# Fitting a nanobody to FlaF

An exposed leucine sits among acidic side chains on a helix of the flagellar biosynthesis regulatory protein FlaF, from Alphaproteobacteria. This surface is the target of a 119-residue nanobody. All structures and binding outcomes here are computed, and none has been measured.

Target sequence: MSNSSTTDRIKISVDLANAGSRDELIDDMALPFLDLAEKIEAARLNKADGETWQAIFETNLFLWRFISHFLPHHFGEDVTPETRELLSRISQFMTKVTVALADRDAKDPELLEKIVNLNLNMCDQILAMRGRLSEK

Starting nanobody: QLQLVESGGGLVQPGGSLRLSCEASGFPVSDFIVYWYRQAPGKQRELVAFISVKGRKDYADSVKGRFTISRDNAKNTVYLQMNSLRPEDTAIYYCVTFTSSSPDFQRYWGKGTPVTVSS

This is the structural model for those sequences.
């Protein structure tokens, strides 16, 4: 029971050397946030079933918990104490809203929009690291 | 079976143009983020451009204004229009798709198409 190739990306926090380049590492961290934001919008528009929503929310919660630890640990020069605190608060928020949305038949559109915007902003922030890290 | 086939590479003089194609089979390309990497000999692979599922486009600074990424869903193909080519654009160009699925993230690579910009 192995999903080794796709699981390797989920385990980004374990080994940065698995990325073939800095650009690949940046994209591996950023693009999941963009993809999930667009999947949430599509799932709402297409009135997706509960299994689809559960998969989206589980992946999103994992992603936010991962990034909130990974960025301060591996890119601490680019992460202020204030930003570290903000990431922790967003991760706690994502846990809370994931539980709330999973227990409901109707998905609160205001909560979904907030998740989408947070994910898009996170993607943009991580992609911006490519320029700063390249200059260093 | 999921496959990506790049085409359109070749030899071109500086200032010339090429259009690269990435044709997907086995899945609709519109469901994936699609991006181009390139790798010159002795260099790391670097991002060139990507297009998201909803059509958001982004480019490396070195190609902005010269390269355009686009998607034709009817042909299940993503294009990279490369104008004003320079010798430093010489590389193997790879088409890559990305999607997330709980619990996994999935990434598929094409085999690459070589581009040489030379007098």
């Amino acid at each position: 029971m192995s999903n080794s190739s796709t699981t390797d990306r989920i385990k980004i926090s374990v080994d940065l050397a698995n990325a073939g380049s800095r650009d690949e590492l940046i994209d591996d961290m950023a693009l999941p946030f963009l993809d999930l934001a667009e999947k949430i919008e599509a799932a709402r528009l297409n009135k997706a079933d509960g299994e689809t929503w559960q998969a989206i929310f589980e992946t999103n919660l994992f992603l936010w918990r991962f990034i909130s630890h990974f960025l301060p640990h591996h890119f601490g020069e680019d992460v202020t104490p204030e930003t570290r605190e903000l990431l922790s608060r967003i991760s706690q928020f994502m846990t809370k809203v994931t539980v709330a949305l999973a227990d409901r038949d109707a998905k609160d559109p205001e909560l979904l929009e907030k998740i989408v915007n947070l994910n898009l902003n996170m993607c943009d922030q991580i992609l911006a690291m490519r320029g700063r890290l390249s200059e260093k | 079976q999921l496959q990506l086939v790049e085409s359109g590479g070749g030899l071109v003089q500086p200032g010339g143009s090429l259009r690269l194609s990435c044709e997907a089979s086995g899945f609709p390309v519109s469901d994936f983020i699609v991006y181009w990497y390139r790798q010159a000999p002795g260099k790391q692979r670097e991002l060139v451009a990507f297009i998201s599922v909803k059509g958001r486009k982004d480019y490396a600074d070195s190609v902005k204004g010269r390269f355009t990424i686009s998607r034709d869903n009817a042909k299940n193909t993503v294009y990279l229009q490369m104008n004003s080519l320079r010798p430093e654009d010489t590389a193997i160009y790879y088409c890559v798709t990305f999607t997330s699925s709980s619990p996994d993230f999935q990434r598929y690579w094409g085999k690459g198409t070589p581009v040489t910009v030379s007098s």

Each variant mutates the baseline, the best nanobody so far. Numbering is sequential along each chain and follows no antibody scheme.

## Asp58 to His

Problem: Is this variant predicted to lose affinity?

Solution: No, it gains predicted affinity and becomes the baseline. In CDR2, Asp58 only grazes FlaF's Leu127, whereas histidine rests against it. A ring probably suits leucine better than a carboxylate does, though the pose also shifts.

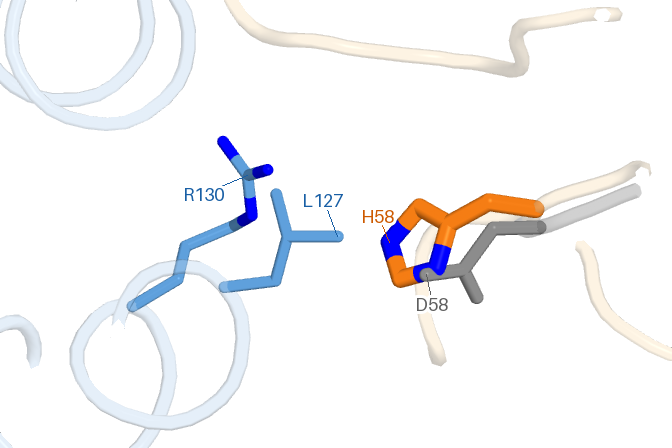
Asp58 (gray) to His (orange), with FlaF's Leu127 and Arg130 (blue). In every panel, a dashed line is a polar contact in that particular model; a bond that most other predictions lack is treated as absent in the text.

## Phe50 to Leu, Ser52 to Gly, Ser101 to Thr, Phe105 to Asn

Problem: Are these mutations neutral for predicted binding?

Solution: No, they are highly detrimental, leaving no reliable pose. The baseline's Phe50 covers FlaF's Leu31, Leu34 and Leu127, while its Phe105 meets FlaF's Ile12, Pro32, Thr59 and Leu63. Losing both rings plausibly weakens two hydrophobic patches.

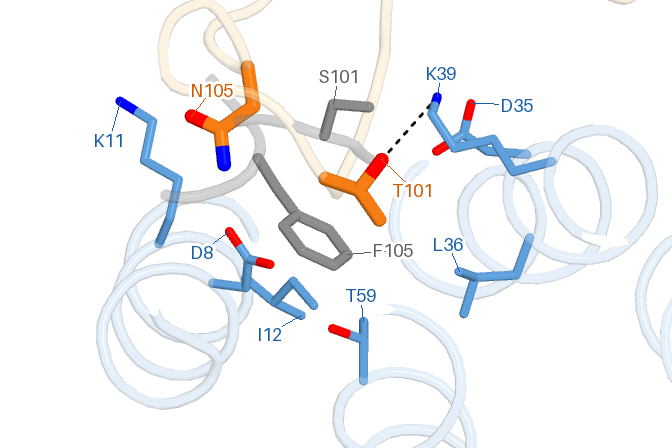
Phe105 to Asn and Ser101 to Thr, with FlaF's Ile12, Asp35, Lys39 and Thr59.

## Phe50 to Leu

Problem: Is this variant modelled as tighter or looser than the baseline?

Solution: Looser. Leucine scarcely reaches the three FlaF leucines that Phe50 covers, suggesting that size matters here as well as hydrophobicity.

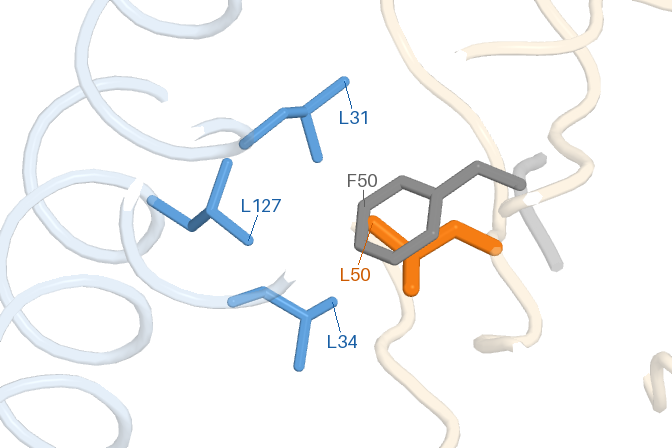
Phe50 to Leu, with FlaF's Leu31, Leu34 and Leu127.

## Ile33 to Trp, Ser100 to Arg, Ser101 to Trp, Pro103 to Ile

Problem: Does this variant lose predicted affinity?

Solution: Yes, heavily, and its placement is uncertain. The baseline's Ile33 fits against FlaF's Leu31, Leu34 and Asp35, and its Ser100 hydrogen-bonds to that aspartate. Bulkier replacements may crowd the helix.

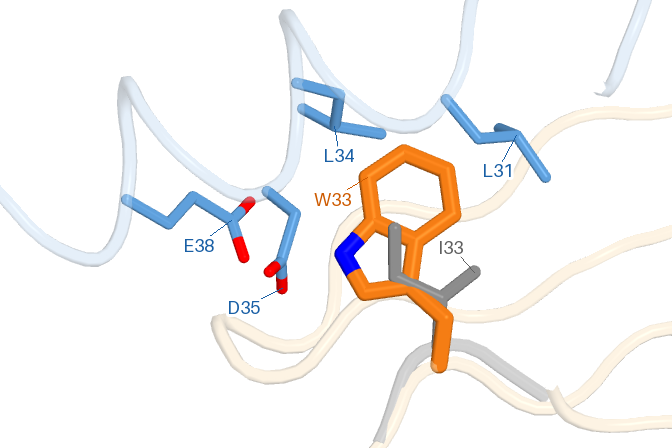
Ile33 to Trp, overlaid on the baseline pose, with FlaF's Leu31, Leu34 and Asp35.

## Ile33 to Leu, Phe50 to Asp, Ser52 to Thr, Arg107 to His

Problem: Is this combination neutral for computed binding?

Solution: No, it is very damaging, and no dependable pose emerges. Likely costs include placing Asp50's charge against FlaF's leucines and losing Arg107's salt bridge to FlaF's Asp28.

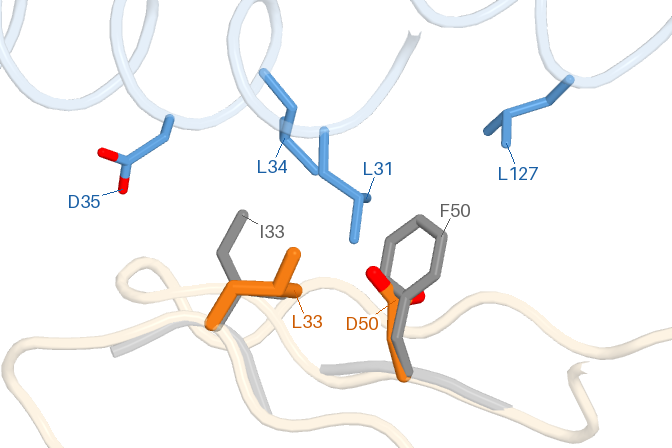
Ile33 to Leu and Phe50 to Asp, overlaid on the baseline pose, with FlaF's Leu31, Leu34 and Leu127.

## Val53 to Pro, Lys54 to Leu, Thr99 to Phe, Pro103 to Phe

Problem: Is predicted binding tighter or looser?

Solution: Neither, so the baseline stays. In CDR3, Phe103 lies against FlaF's Ile12, Thr59 and Phe62, where proline makes little contact. Losing Lys54's salt bridge to FlaF's Glu41 and Thr99's hydrogen bond to FlaF's Lys39 may offset this.

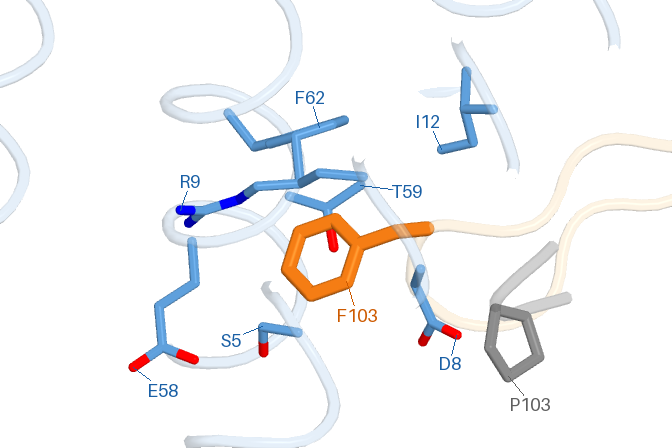
Pro103 to Phe, with FlaF's Ile12, Thr59 and Phe62.

## His58 to Tyr

Problem: Is this mutation expected to cost affinity?

Solution: Yes, the predicted loss is large. Either ring contacts FlaF's Leu127, but framework Gln44 and Leu47 lose hydrogen bonds to FlaF's Arg22 and Asp23. These contacts do not fully explain so large a drop.

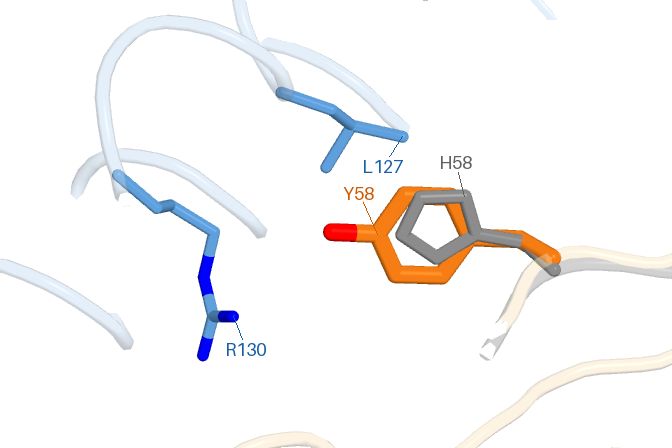
His58 to Tyr, with FlaF's Leu127 and Arg130.

## Ile33 to Tyr, Ser52 to Lys, His58 to Met, Phe98 to Lys

Problem: Do these mutations leave modelled binding unchanged?

Solution: No, it is far worse, without a trustworthy pose. The baseline's Ile33, Ser52 and Phe98 line FlaF's helix from Leu31 to Asp35. Added bulk and charge probably suit its nonpolar part poorly.

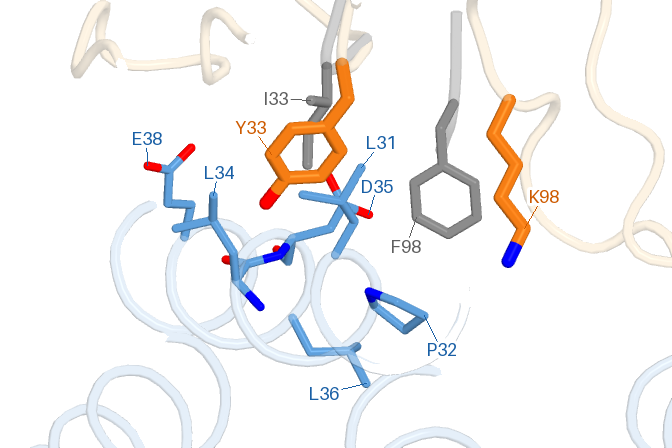
Ile33 to Tyr and Phe98 to Lys, overlaid on the baseline pose, with FlaF's Leu31, Pro32 and Asp35.

## Phe98 to Leu

Problem: Is this a tighter or a looser predicted binder?

Solution: Much looser, and it cannot be placed reliably. In CDR3, Phe98 spans FlaF's Leu31, Pro32 and Asp35, and leucine apparently cannot replace that broad, flat surface.

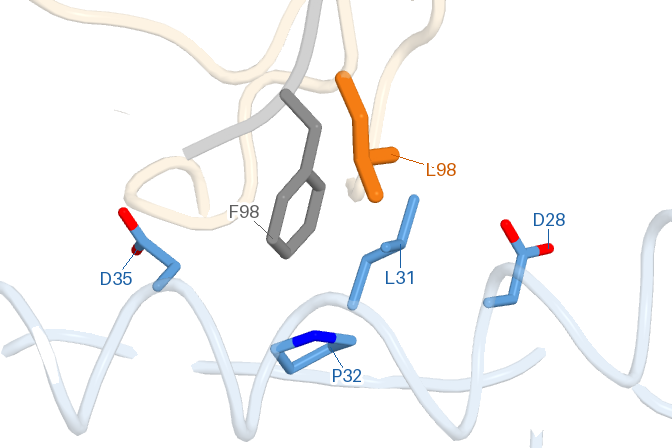
Phe98 to Leu, with FlaF's Leu31, Pro32 and Asp35.

## Val34 to Thr, Val53 to Pro, Lys54 to Leu, Ser102 to Gly

Problem: Does computed affinity fall?

Solution: No, it rises, and all four mutations enter the baseline. Gly102 gains a backbone hydrogen bond to FlaF's Thr59, and Phe98 now reaches FlaF's Ile10. Leu54 keeps contact with FlaF's Glu38 and Glu41 without the salt bridge, Pro53 loses a backbone bond, and Thr34 makes no steady contact. Glycine may let CDR3 settle, but its contribution is not isolated.

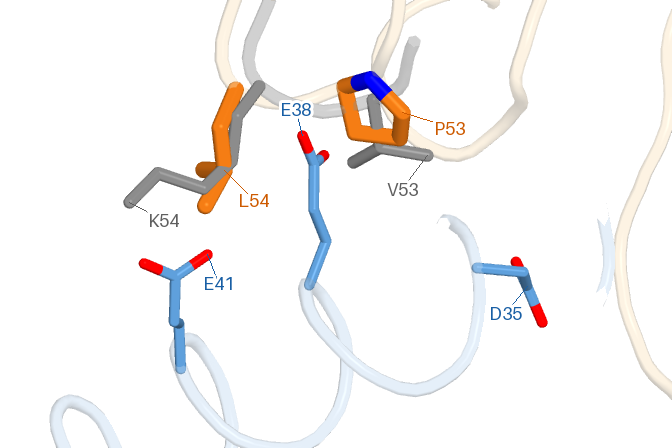
Lys54 to Leu and Val53 to Pro, with FlaF's Glu38 and Glu41.

## Leu54 to Gln, Pro103 to Leu, Asp104 to Gly, Gln106 to Ser

Problem: Is this variant neutral as far as predicted binding goes?

Solution: Yes, roughly, so the baseline stays. Gln54 adds hydrogen bonds to FlaF's Glu38 and Glu41, and Leu103 bonds to the backbone of FlaF's Ile10. However, Phe105 loses its own bond there, and positions 104 and 106 lose packing against FlaF's Lys11 and Arg9, perhaps cancelling the gains.

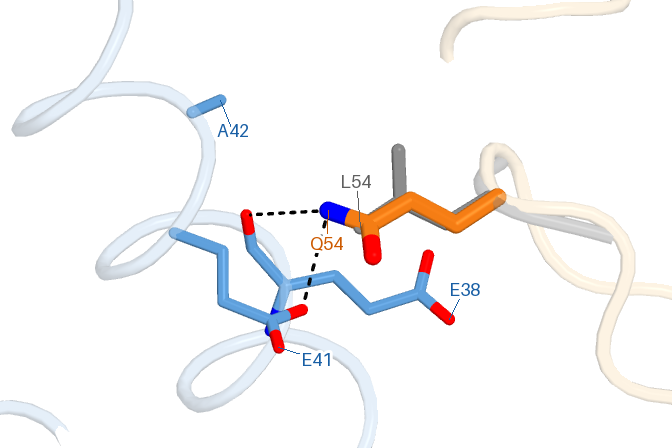
Leu54 to Gln, with FlaF's Glu38 and Glu41.

## Arg56 to Lys, His58 to Trp, Pro103 to Arg, Arg107 to Thr

Problem: Does modelled binding tighten or loosen?

Solution: It loosens greatly, with no convincing pose. The baseline's Arg107 forms salt bridges with FlaF's Asp8, Glu24 and Asp28, which threonine cannot do. That is one likely cost among several.

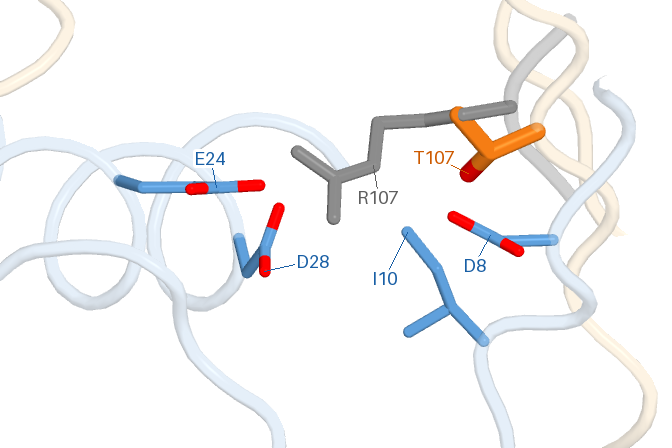
Arg107 to Thr, with FlaF's Asp8, Glu24 and Asp28.

## Phe32 to Tyr, Thr99 to Arg, Pro103 to Leu, Gln106 to Ser

Problem: Does this variant lose predicted affinity?

Solution: No, it gains, and becomes the baseline. Leu103 nestles against FlaF's Thr59 and Phe62, where proline only brushes the threonine. This may outweigh Thr99's lost hydrogen bonds and Gln106's lost packing, though Leu103 also appears in an earlier neutral variant. Neither Tyr32 nor Arg99 touches FlaF steadily.

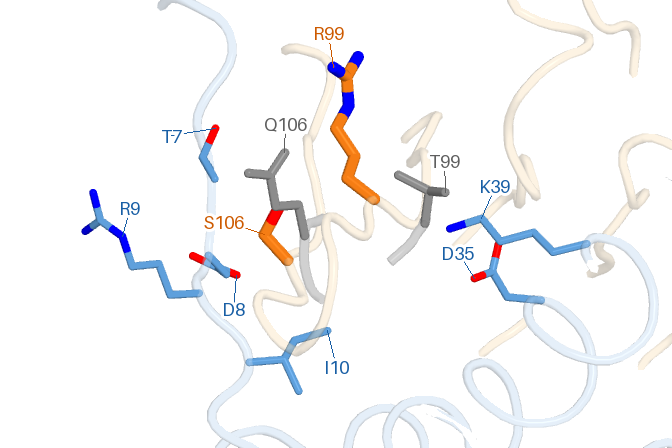
Gln106 to Ser and Thr99 to Arg, with FlaF's Arg9, Asp35 and Lys39.

## Tyr35 to Phe, Leu54 to Asn, Arg56 to Asn, Tyr108 to Asn

Problem: Is this set neutral for computed binding?

Solution: No, it is detrimental. Arg56's salt bridges to FlaF's Glu38 and Glu41 give way to hydrogen bonding, and Tyr108's packing along FlaF's Ser5 to Thr7 disappears. These losses seem likelier causes than Phe35 or Asn54, which stay in contact.

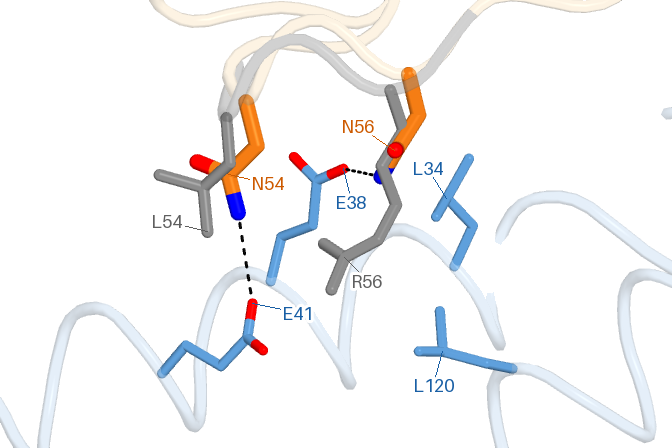
Arg56 to Asn and Leu54 to Asn, with FlaF's Glu38 and Glu41.

## Ser52 to Gly, Leu103 to Val, Phe105 to Tyr, Tyr108 to Leu

Problem: Is binding expected to be tighter or looser?

Solution: Far looser. Gly52 loses serine's hydrogen bond to FlaF's Glu38, Tyr105 no longer meets FlaF's Leu63, and Leu108 only skims FlaF's N-terminal segment. Val103 keeps leucine's contacts, so the other three are likelier causes.

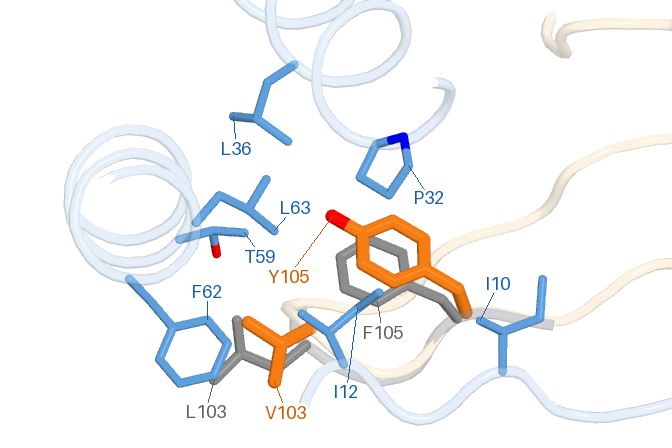
Phe105 to Tyr and Leu103 to Val, with FlaF's Pro32, Phe62 and Leu63.

## Pro53 to Asn, Gly102 to Phe, Phe105 to His, Arg107 to Thr

Problem: Is predicted affinity lost?

Solution: Yes, substantially, and the pose shifts. His105 lets go of FlaF's Ile10 and Leu63, while Thr107 keeps none of arginine's salt bridges. New contacts from Asn53 and Phe102 apparently cannot compensate.

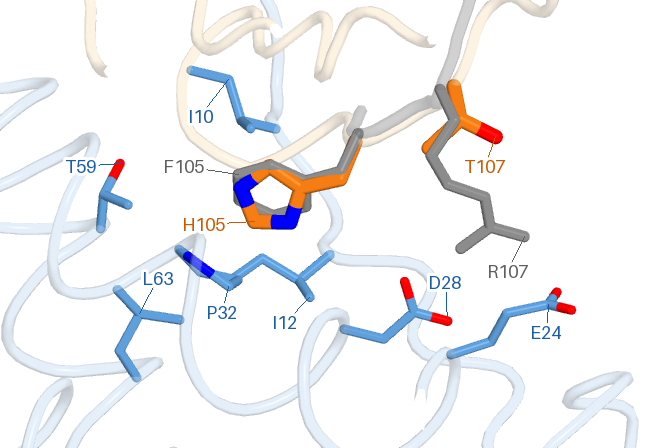
Phe105 to His and Arg107 to Thr, with FlaF's Ile10, Glu24, Asp28 and Leu63.

## Leu54 to Glu, Lys57 to Ile, His58 to Tyr, Asp104 to Tyr

Problem: Are these mutations neutral for modelled binding?

Solution: Yes, about neutral, so the baseline stays. Glu54 brings like charge near FlaF's Glu38 and Glu41, perhaps balanced by Tyr104's new packing against FlaF's Arg9 and Lys11. Ile57 makes no steady contact. Tyr58, costly on its own earlier, now hydrogen-bonds to FlaF's Arg130, so its effect may depend on context.

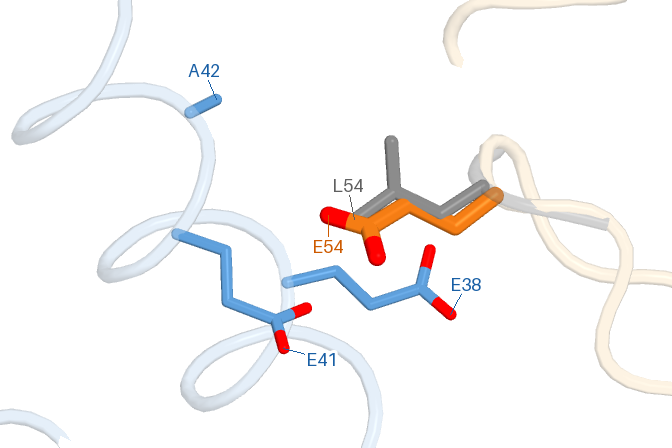
Leu54 to Glu, with FlaF's Glu38 and Glu41.

## What FlaF wants from a binder

The best design, predicted to bind far better than the start, carries Tyr32, Thr34, Pro53, Leu54, His58, Arg99, Gly102, Leu103 and Ser106.

Final nanobody: QLQLVESGGGLVQPGGSLRLSCEASGFPVSDYITYWYRQAPGKQRELVAFISPLGRKHYADSVKGRFTISRDNAKNTVYLQMNSLRPEDTAIYYCVTFRSSGLDFSRYWGKGTPVTVSS

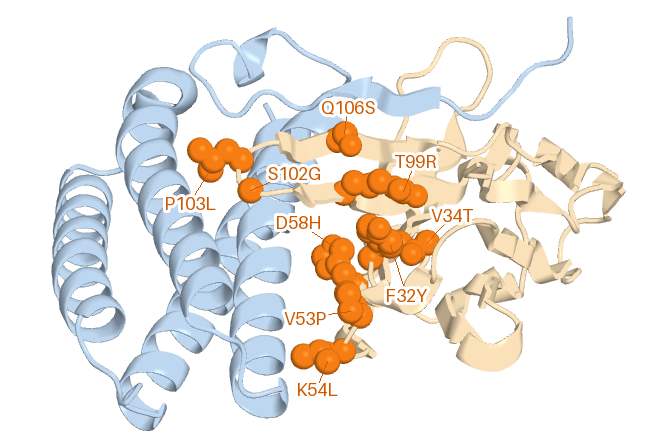
The final complex, with FlaF pale blue, the nanobody pale orange and mutated side chains as orange spheres.

The predictions most clearly favor phenylalanines at nanobody positions 50 and 98, around FlaF's Leu31. They also favor histidine over aspartate at 58, beside FlaF's Leu127.

Evidence from combined mutations supports the nanobody's Phe105 and Leu103 against FlaF's nonpolar surface near Phe62 and Leu63, and its Tyr108 along FlaF's N-terminal segment. It also supports arginines at 56 and 107 facing the two acidic clusters, a modestly sized isoleucine at 33 and a hydrogen-bonding serine at 52. Position 54 appears more tolerant.

The predictions argue against shrinking the central rings, putting charge or excess bulk against FlaF's leucines, and removing the arginines that pair with its acids.